Mutations in a nanobody directed against a Lactococcus lysozyme

This site on a Lactococcus lysozyme poses a problem of mixed chemistry. Its largely helical surface sets aliphatic and aromatic side chains among charged groups, so a binder must cover nonpolar patches without leaving polar atoms unpartnered. All structures and effects below come from computational prediction rather than measurement, and real binding may differ.

Target sequence: MKVGTKGLNLIKEYEGCRLTAYDIGDGMITIGWGHAESKSSTSLVAGVTTWSQAKADAQLVSDLVSYENAVSGFFTRSFNQSQFDALVSFAYNLGGGVFDKYGWSRTASDSWICSQMILYV

Starting nanobody sequence: QVQLQESGGGSVQAGGSLKLSCAASGRTFRILQMGWFRQAPGQDREFVATIFRVGIALYADSVKGRFTISRDNAKNTGYLQMNSLKPEDTAVYYCAANRLDKGRGEDREVYWGQGTQVTVSS

Predicted complex (target, then binder):
Amino acid sequence: MKVGTKGLNLIKEYEGCRLTAYDIGDGMITIGWGHAESKSSTSLVAGVTTWSQAKADAQLVSDLVSYENAVSGFFTRSFNQSQFDALVSFAYNLGGGVFDKYGWSRTASDSWICSQMILYV
Amino acid sequence: QVQLQESGGGSVQAGGSLKLSCAASGRTFRILQMGWFRQAPGQDREFVATIFRVGIALYADSVKGRFTISRDNAKNTGYLQMNSLKPEDTAVYYCAANRLDKGRGEDREVYWGQGTQVTVSS
Repeated sequence: MKVGTKGLNLIKEYEGCRLTAYDIGDGMITIGWGHAESKSSTSLVAGVTTWSQAKADAQLVSDLVSYENAVSGFFTRSFNQSQFDALVSFAYNLGGGVFDKYGWSRTASDSWICSQMILYV
Repeated sequence: QVQLQESGGGSVQAGGSLKLSCAASGRTFRILQMGWFRQAPGQDREFVATIFRVGIALYADSVKGRFTISRDNAKNTGYLQMNSLKPEDTAVYYCAANRLDKGRGEDREVYWGQGTQVTVSS
């Protein structure tokens, strides 16, 4: 299952988009909607590499695949598009391992999931 | 800090309707998610509905098709339209809201209203 347009917009509410690569000293070079690559293996150059807006948007869709897989791979129940988009945004914000880290059930109810997404901060 | 003020609670007969409001005031910032929880006497607080700033809405199974959550982003106000009310919907309804904190931290702030009573008579 893939994130829809509303889900992409939700994720973008979290991230600012920068079209010139930058370095905040965390060992990564970052560009676009929070796309990051390790300094030791990246061709990105802080202050030099630039992307078009279209490239940044396409990269976000590509980066989301691992988070979509994290949601789909963890849960053994189905979700509608709104539920899936919200869960991928949650995983994107907190990391792809969030469900294991906090001991979620693979069959957690809609109510429990929704309460965790609003309350678990 | 943000303060949440709920309104619209009251008493109605089964099958009736109520519309709850939750107005956010105080510090100016983006409220990314608003929601409603409820608590009946002797029971745990339970999730009812939530809405994200972008319009994604999620519901508890017990209220799907009967309740509609909405928000007006310009007013920082959320709404819960409750239709086809049942005695089982009797509870104190609490508004909750969070804002997206900076970065990907776990420092999301959650704000709560004081609650508004909803009573549904058979």

Numbering is sequential along each chain rather than by an antibody scheme. Mutations are always in the nanobody, and each variant is made from and compared with the baseline, the best design so far.

With p.Phe52Gln/p.Gly103Ile, predicted binding is much weaker. In CDR2, Phe52 lies against target Leu10 and Ala86, whereas glutamine finds no lasting partner, nor does Ile103 in CDR3. Nanobody Val54 and Leu100 also lose target Glu13 and Tyr14, respectively. Removing the ring from a nonpolar patch is a plausible cause, though not isolated.

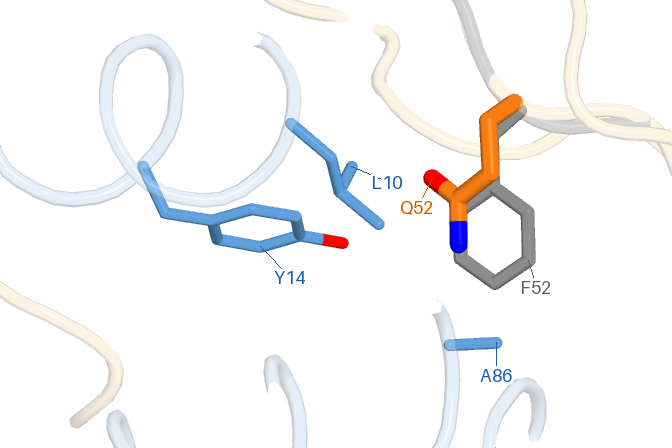
p.Phe52Gln (old side chain gray, new orange) with target Leu10, Tyr14 and Ala86 (blue). In every panel, a dashed line is a polar contact in that particular model; the discussion ignores those that don't recur across predictions.

The CDR3 mutation p.Asn98Gln greatly weakens predicted binding. Asn98 hydrogen-bonds to the backbone of target Ile118. Glutamine offers the same amide on a longer arm, but this variant has no reliable docking model to explain the loss.

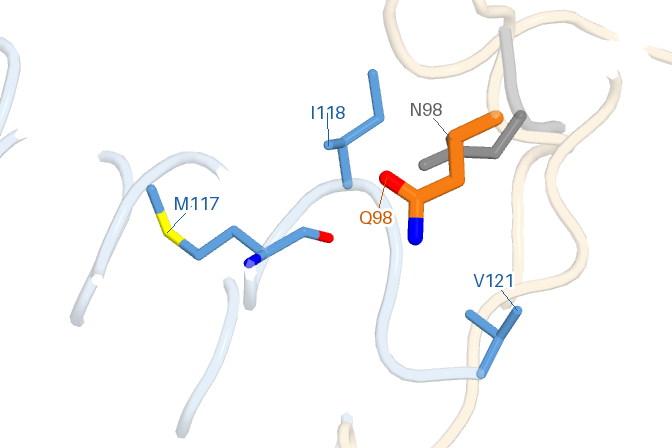
p.Asn98Gln overlaid on the baseline pose, with target Met117, Ile118 and Val121.

For p.Ile56His in CDR2, predicted binding falls sharply. Ile56 rests against target Lys6, Leu10 and Ser82, and the variant cannot be placed with confidence. A flat, polar imidazole probably substitutes poorly for branched hydrocarbon here.

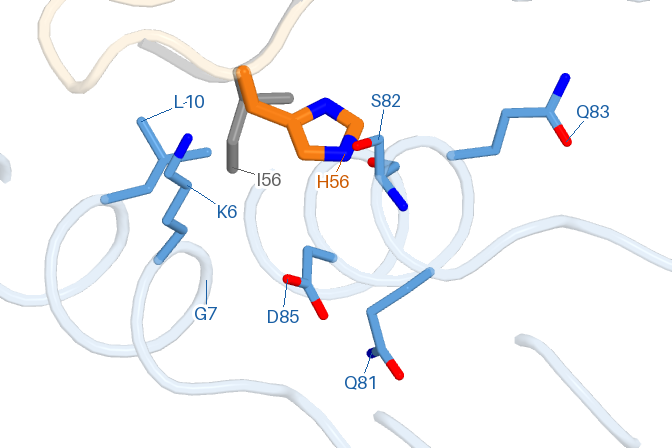
p.Ile56His overlaid on the baseline pose, with target Lys6, Leu10 and Ser82.

The pair p.Leu58Gln/p.Asp101Phe gives far weaker predicted binding and no dependable pose. Leu58 in CDR2 covers target Ser82, Gln83 and Cys114, while Asp101 in CDR3 only grazes target Tyr14. Making the well-packed leucine polar seems the likelier cause.

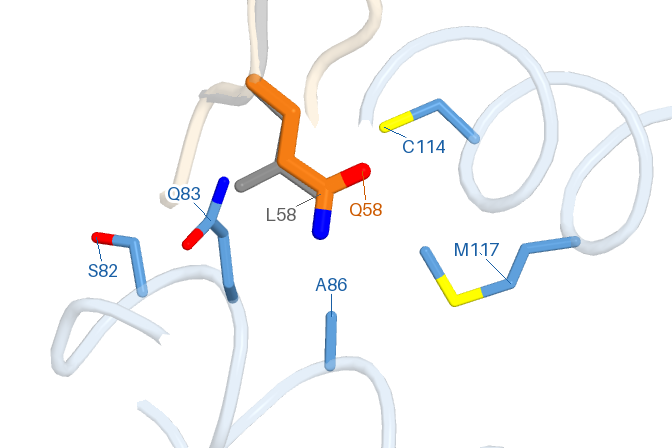
p.Leu58Gln overlaid on the baseline pose, with target Ser82, Gln83 and Cys114.

Under p.Phe52Lys/p.Ala57Gly/p.Tyr59Arg, all in CDR2, predicted binding is much weaker and the docking uncertain. Ala57 and Tyr59 only brush target Ser82 and Asp110, respectively. Lys52 would bring a charge to target Leu10 and Ala86, which may be costly, although the three effects cannot be separated.

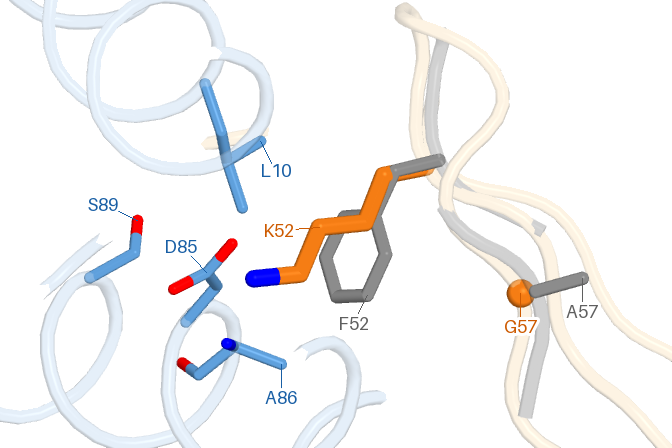
p.Phe52Lys and p.Ala57Gly overlaid on the baseline pose, with target Leu10, Asp85 and Ala86.

With p.Phe52Tyr, predicted binding is stronger, and this variant becomes the baseline. Tyrosine keeps the ring against target Leu10 and Ala86. Its hydroxyl gains no evident hydrogen bond, so the contacts leave the improvement unexplained.

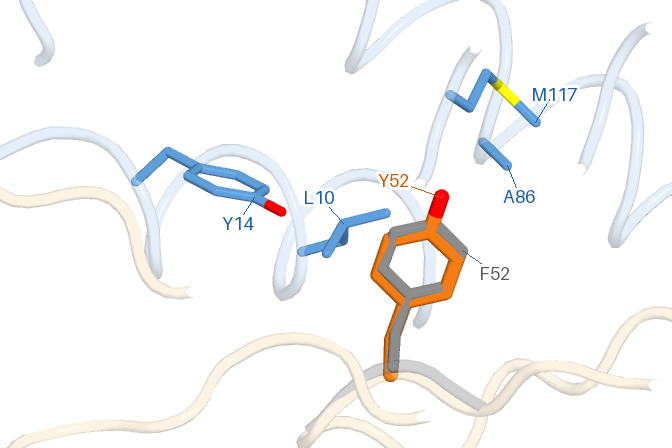
p.Phe52Tyr with target Leu10, Tyr14, Ala86 and Met117.

In CDR3, p.Asn98Tyr/p.Arg99Asn leaves predicted binding far weaker, with no trustworthy pose. Arg99 has no stable target partner to lose. A bulky ring at 98, however, may be unable to reproduce the amide's hydrogen bond to the target Ile118 backbone.

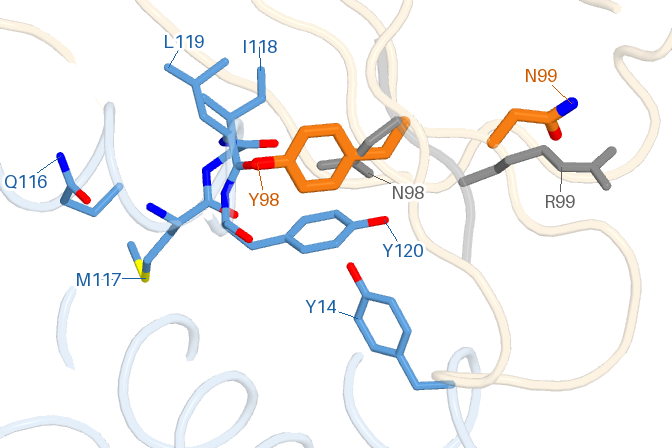
p.Asn98Tyr and p.Arg99Asn overlaid on the baseline pose, with target Tyr14, Met117 and Ile118.

The CDR3 pair p.Asn98Gln/p.Glu106Arg strengthens predicted binding, and both mutations enter the baseline. Gln98 hydrogen-bonds to target Tyr14 and the backbones of Met117 and Ile118, while Arg106 makes no persistent contact. Nanobody Arg108 gains a hydrogen bond to target Asn93, and Arg30 loses its salt bridge to target Glu13. Since p.Asn98Gln alone fared badly in the starting design, its value apparently depends on Tyr52, Arg106 or both.

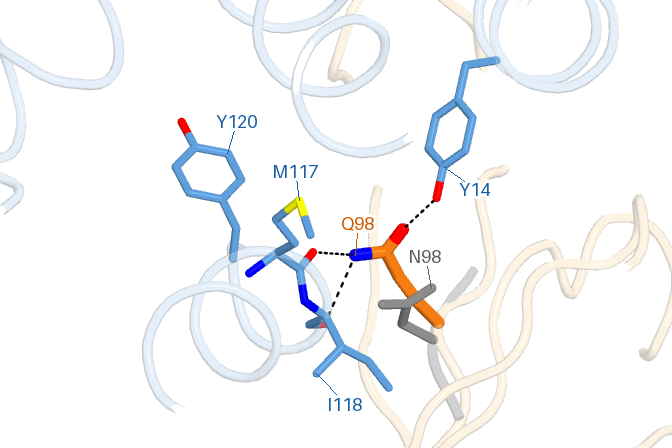
p.Asn98Gln with target Tyr14, Met117 and Ile118.

For p.Tyr52Asn/p.Tyr59Trp, predicted binding drops steeply and no credible complex emerges. Baseline Tyr52 spans target Leu10, Tyr14 and Ala86, a surface that small, polar asparagine is unlikely to cover. Added bulk at 59, at the margin near target Asp110, may also contribute.

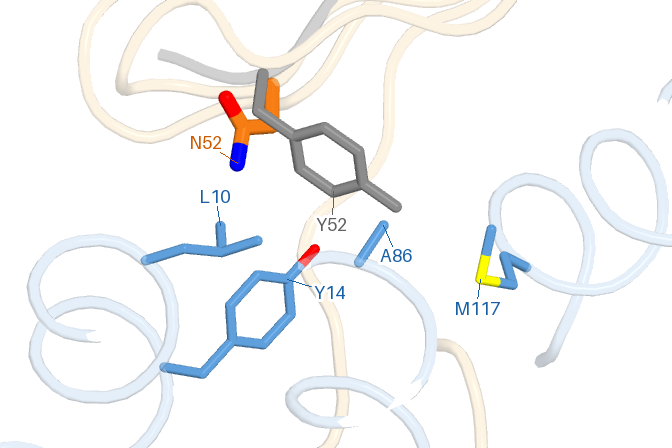
p.Tyr52Asn overlaid on the baseline pose, with target Leu10, Tyr14 and Ala86.

The combination p.Gly35Leu/p.Tyr52Trp/p.Arg106Tyr yields weaker predicted binding. Leu35 in CDR1 packs against target Ile118, which glycine scarcely reached. Trp52 keeps target Leu10 and Ala86 and hydrogen-bonds to Tyr14, while Tyr106 remains unengaged. However, nanobody Gln33 loses target Ile118 and framework Phe37 loses Ser115 and Leu119, suggesting that the new bulk displaces existing packing.

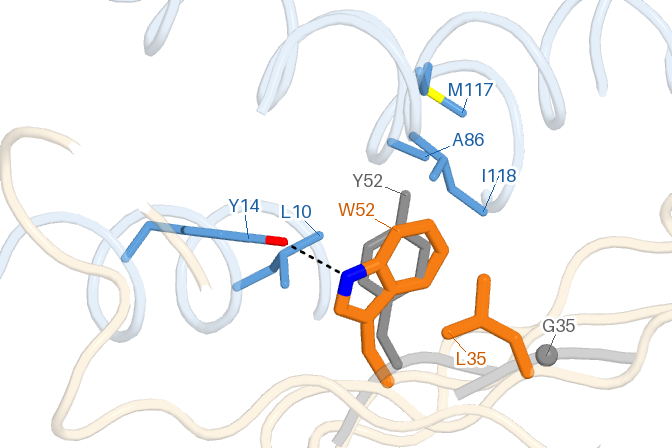
p.Tyr52Trp and p.Gly35Leu with target Leu10, Tyr14, Ala86 and Ile118.

With p.Leu32Ile/p.Gln33Pro/p.Arg108Leu, predicted binding is stronger, and all three are carried forward. In CDR1, Ile32 retains target Glu13 and Tyr14, and Pro33 retains Ile118. In CDR3, Leu108 trades arginine's hydrogen bond to target Asn93 for packing on Tyr14 and Val121, and nanobody Val54 gains target Lys6. Better nonpolar coverage could explain the gain, but no single mutation can be credited.

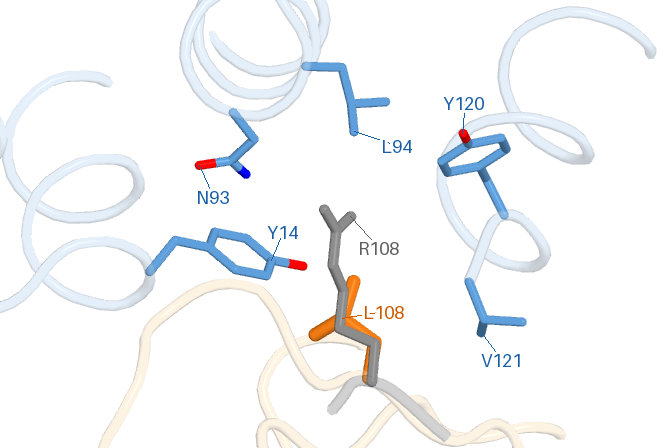
p.Arg108Leu with target Tyr14, Asn93 and Val121.

Introducing p.Gly55Glu/p.Arg106Lys makes predicted binding much weaker. In the current baseline, Arg106 hydrogen-bonds to the backbone of target Asn93, a bond that lysine lacks. Glu55 in CDR2 merely skims target Lys6, Leu10 and Ser82. The nanobody shifts, gaining some contacts but pulling its Val54 off target Lys6 and Asn9 and its Ile32 off Glu13. Either mutation could be responsible.

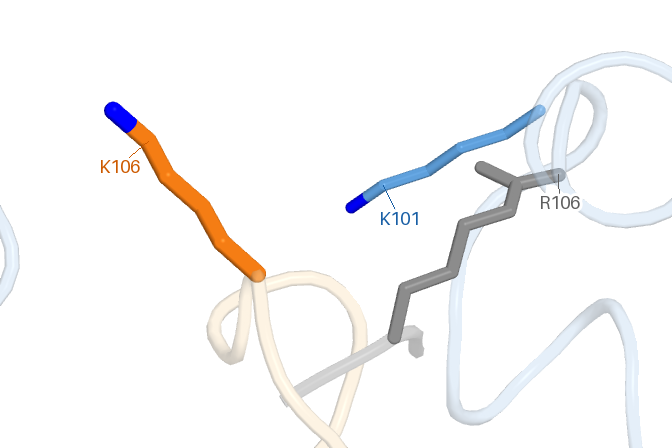
p.Arg106Lys, with the baseline nanobody overlaid on the variant's pose, and target Lys101.

On its own, p.Arg106Gly weakens predicted binding. The hydrogen bond to the target Asn93 backbone disappears, suggesting that arginine's long reach and guanidinium group are useful here. Glycine may also loosen CDR3.

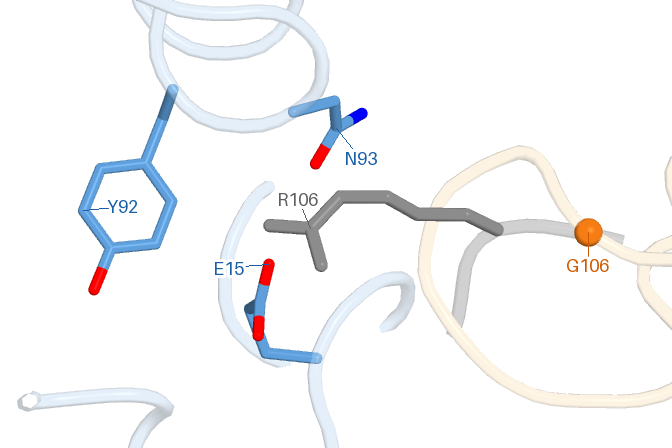
p.Arg106Gly with target Glu15, Tyr92 and Asn93.

For p.Pro33Ala/p.Leu58Ala/p.Arg106Ser, predicted binding is far weaker and the placement unreliable. Each mutation shrinks a contacting side chain: Pro33 on target Ile118, Leu58 on Ser82, Gln83 and Cys114, and Arg106 at Asn93. The losses may be cumulative.

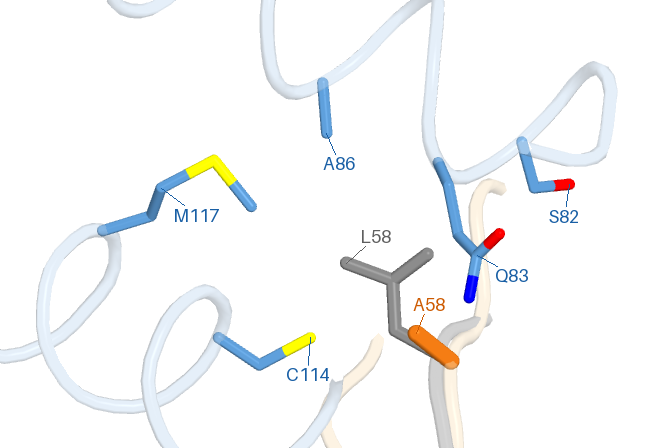
p.Leu58Ala overlaid on the baseline pose, with target Ser82, Gln83 and Cys114.

The single mutation p.Gln98Val produces much weaker predicted binding. Valine touches target Ile118 but cannot make the amide's hydrogen bonds to Tyr14 and the Met117 and Ile118 backbones. Nanobody Val110 also loses target Leu119. Packing apparently cannot replace polar recognition at this position.

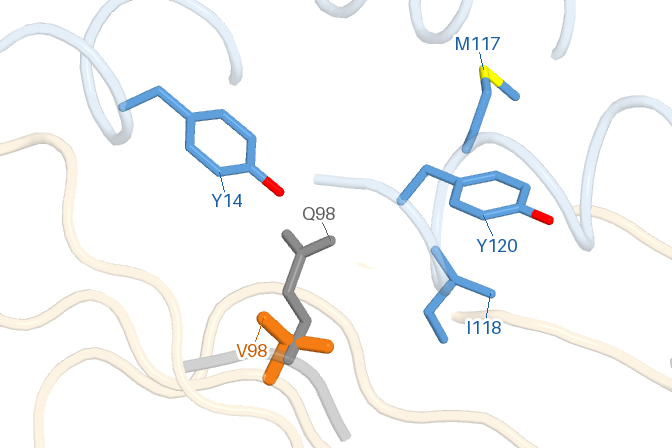
p.Gln98Val with target Tyr14, Met117 and Ile118.

When p.Tyr52Trp is made alone, predicted binding is far weaker. The indole keeps target Leu10 and Ala86, reaches Ile118 and hydrogen-bonds to Tyr14, while nanobody Val54 loses target Lys6. These contacts hardly explain so large a drop, although the larger ring may strain the fit.

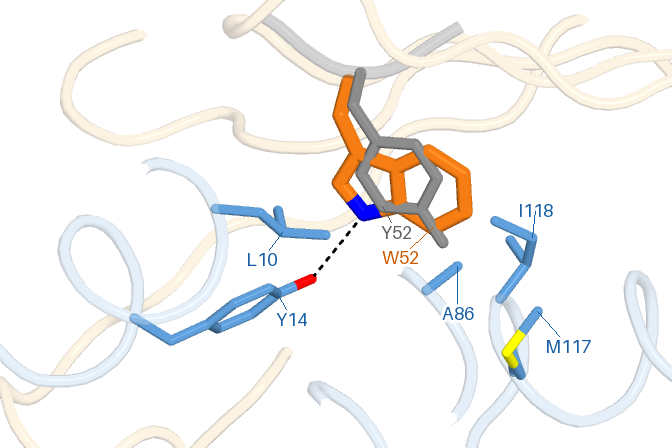
p.Tyr52Trp with target Leu10, Tyr14, Ala86 and Ile118.

With p.Pro33Asn, predicted binding weakens. Proline sits against target Ile118, whereas asparagine makes only glancing contact with it and Tyr14. Nanobody Thr50 and Gln98 gain packing on target Ile118, and Val54 loses Lys6. Proline's compact, rigid ring probably suits this spot better than a short amide.

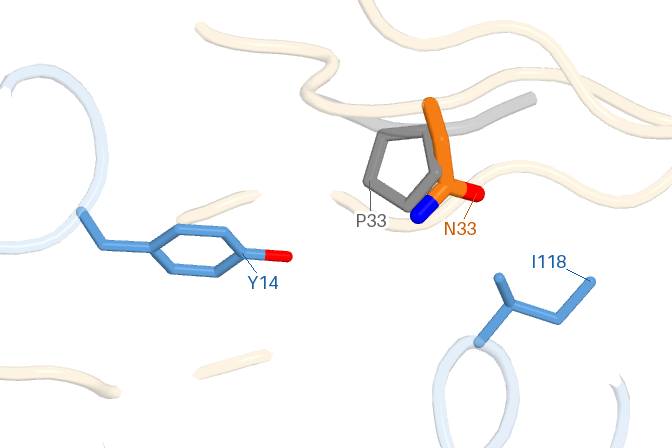
p.Pro33Asn with target Tyr14 and Ile118.

The set p.Tyr52Phe/p.Arg53Ser/p.Arg106Asn gives much weaker predicted binding. Phe52 still meets target Leu10 and Ala86, but Ser53 in CDR2 offers target Glu13 only a hydrogen bond in place of a salt bridge and packing. Asn106 misses the target Asn93 backbone, and nanobody Pro33 loses target Ile118. The salt bridge may matter, but its share is not isolated.

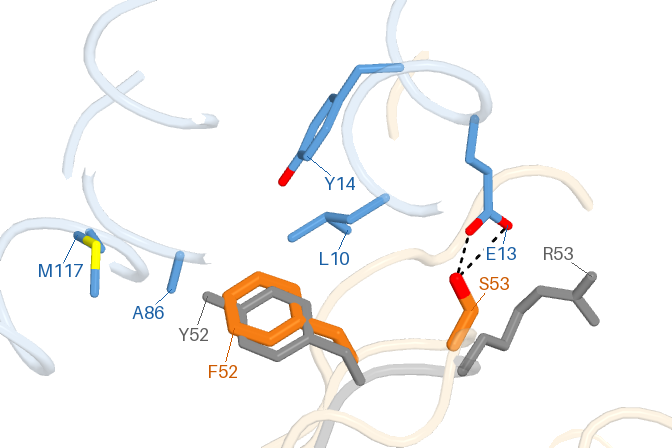
p.Tyr52Phe and p.Arg53Ser with target Leu10, Glu13 and Ala86.

The best design overall carries p.Leu32Ile/p.Gln33Pro/p.Phe52Tyr/p.Asn98Gln/p.Glu106Arg/p.Arg108Leu. Its interface is confidently modelled, and its predicted binding is much stronger than that of the starting nanobody.

Final nanobody sequence: QVQLQESGGGSVQAGGSLKLSCAASGRTFRIIPMGWFRQAPGQDREFVATIYRVGIALYADSVKGRFTISRDNAKNTGYLQMNSLKPEDTAVYYCAAQRLDKGRGRDLEVYWGQGTQVTVSS

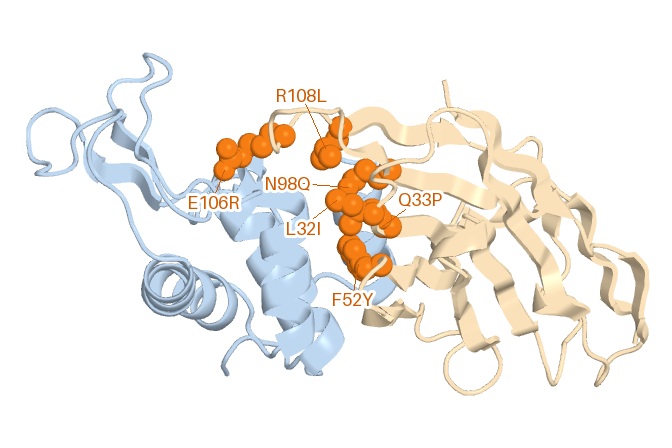
The final complex, with the target pale blue, the nanobody pale orange and side chains that differ from the start as orange spheres.

For this target, the predictions favor closely fitted nonpolar packing supported by a few polar anchors. In CDR2, they favor tyrosine at 52 over target Leu10 and Ala86, with aliphatic residues at 56 and 58 covering Lys6, Ser82, Gln83 and Cys114. Proline at 33 suits target Ile118, and the favored design places Ile32 and Leu108 against target Tyr14. Nanobody Val54 and framework Phe37, Phe47 and Trp112 add packing, though none is tested by mutation.

The favored polar anchors are glutamine at 98, which in this sequence context bonds to target Tyr14 and the Met117 and Ile118 backbones, and arginine at 106, which reaches the target Asn93 backbone. Arginine at 53, paired with target Glu13, is probably worth keeping. The predictions disfavor tryptophan or nonaromatic polar residues at 52, histidine at 56, asparagine at 33, valine at 98 and glycine at 106. Polar or small replacements at 58 also fare poorly, though they are seen only alongside other mutations.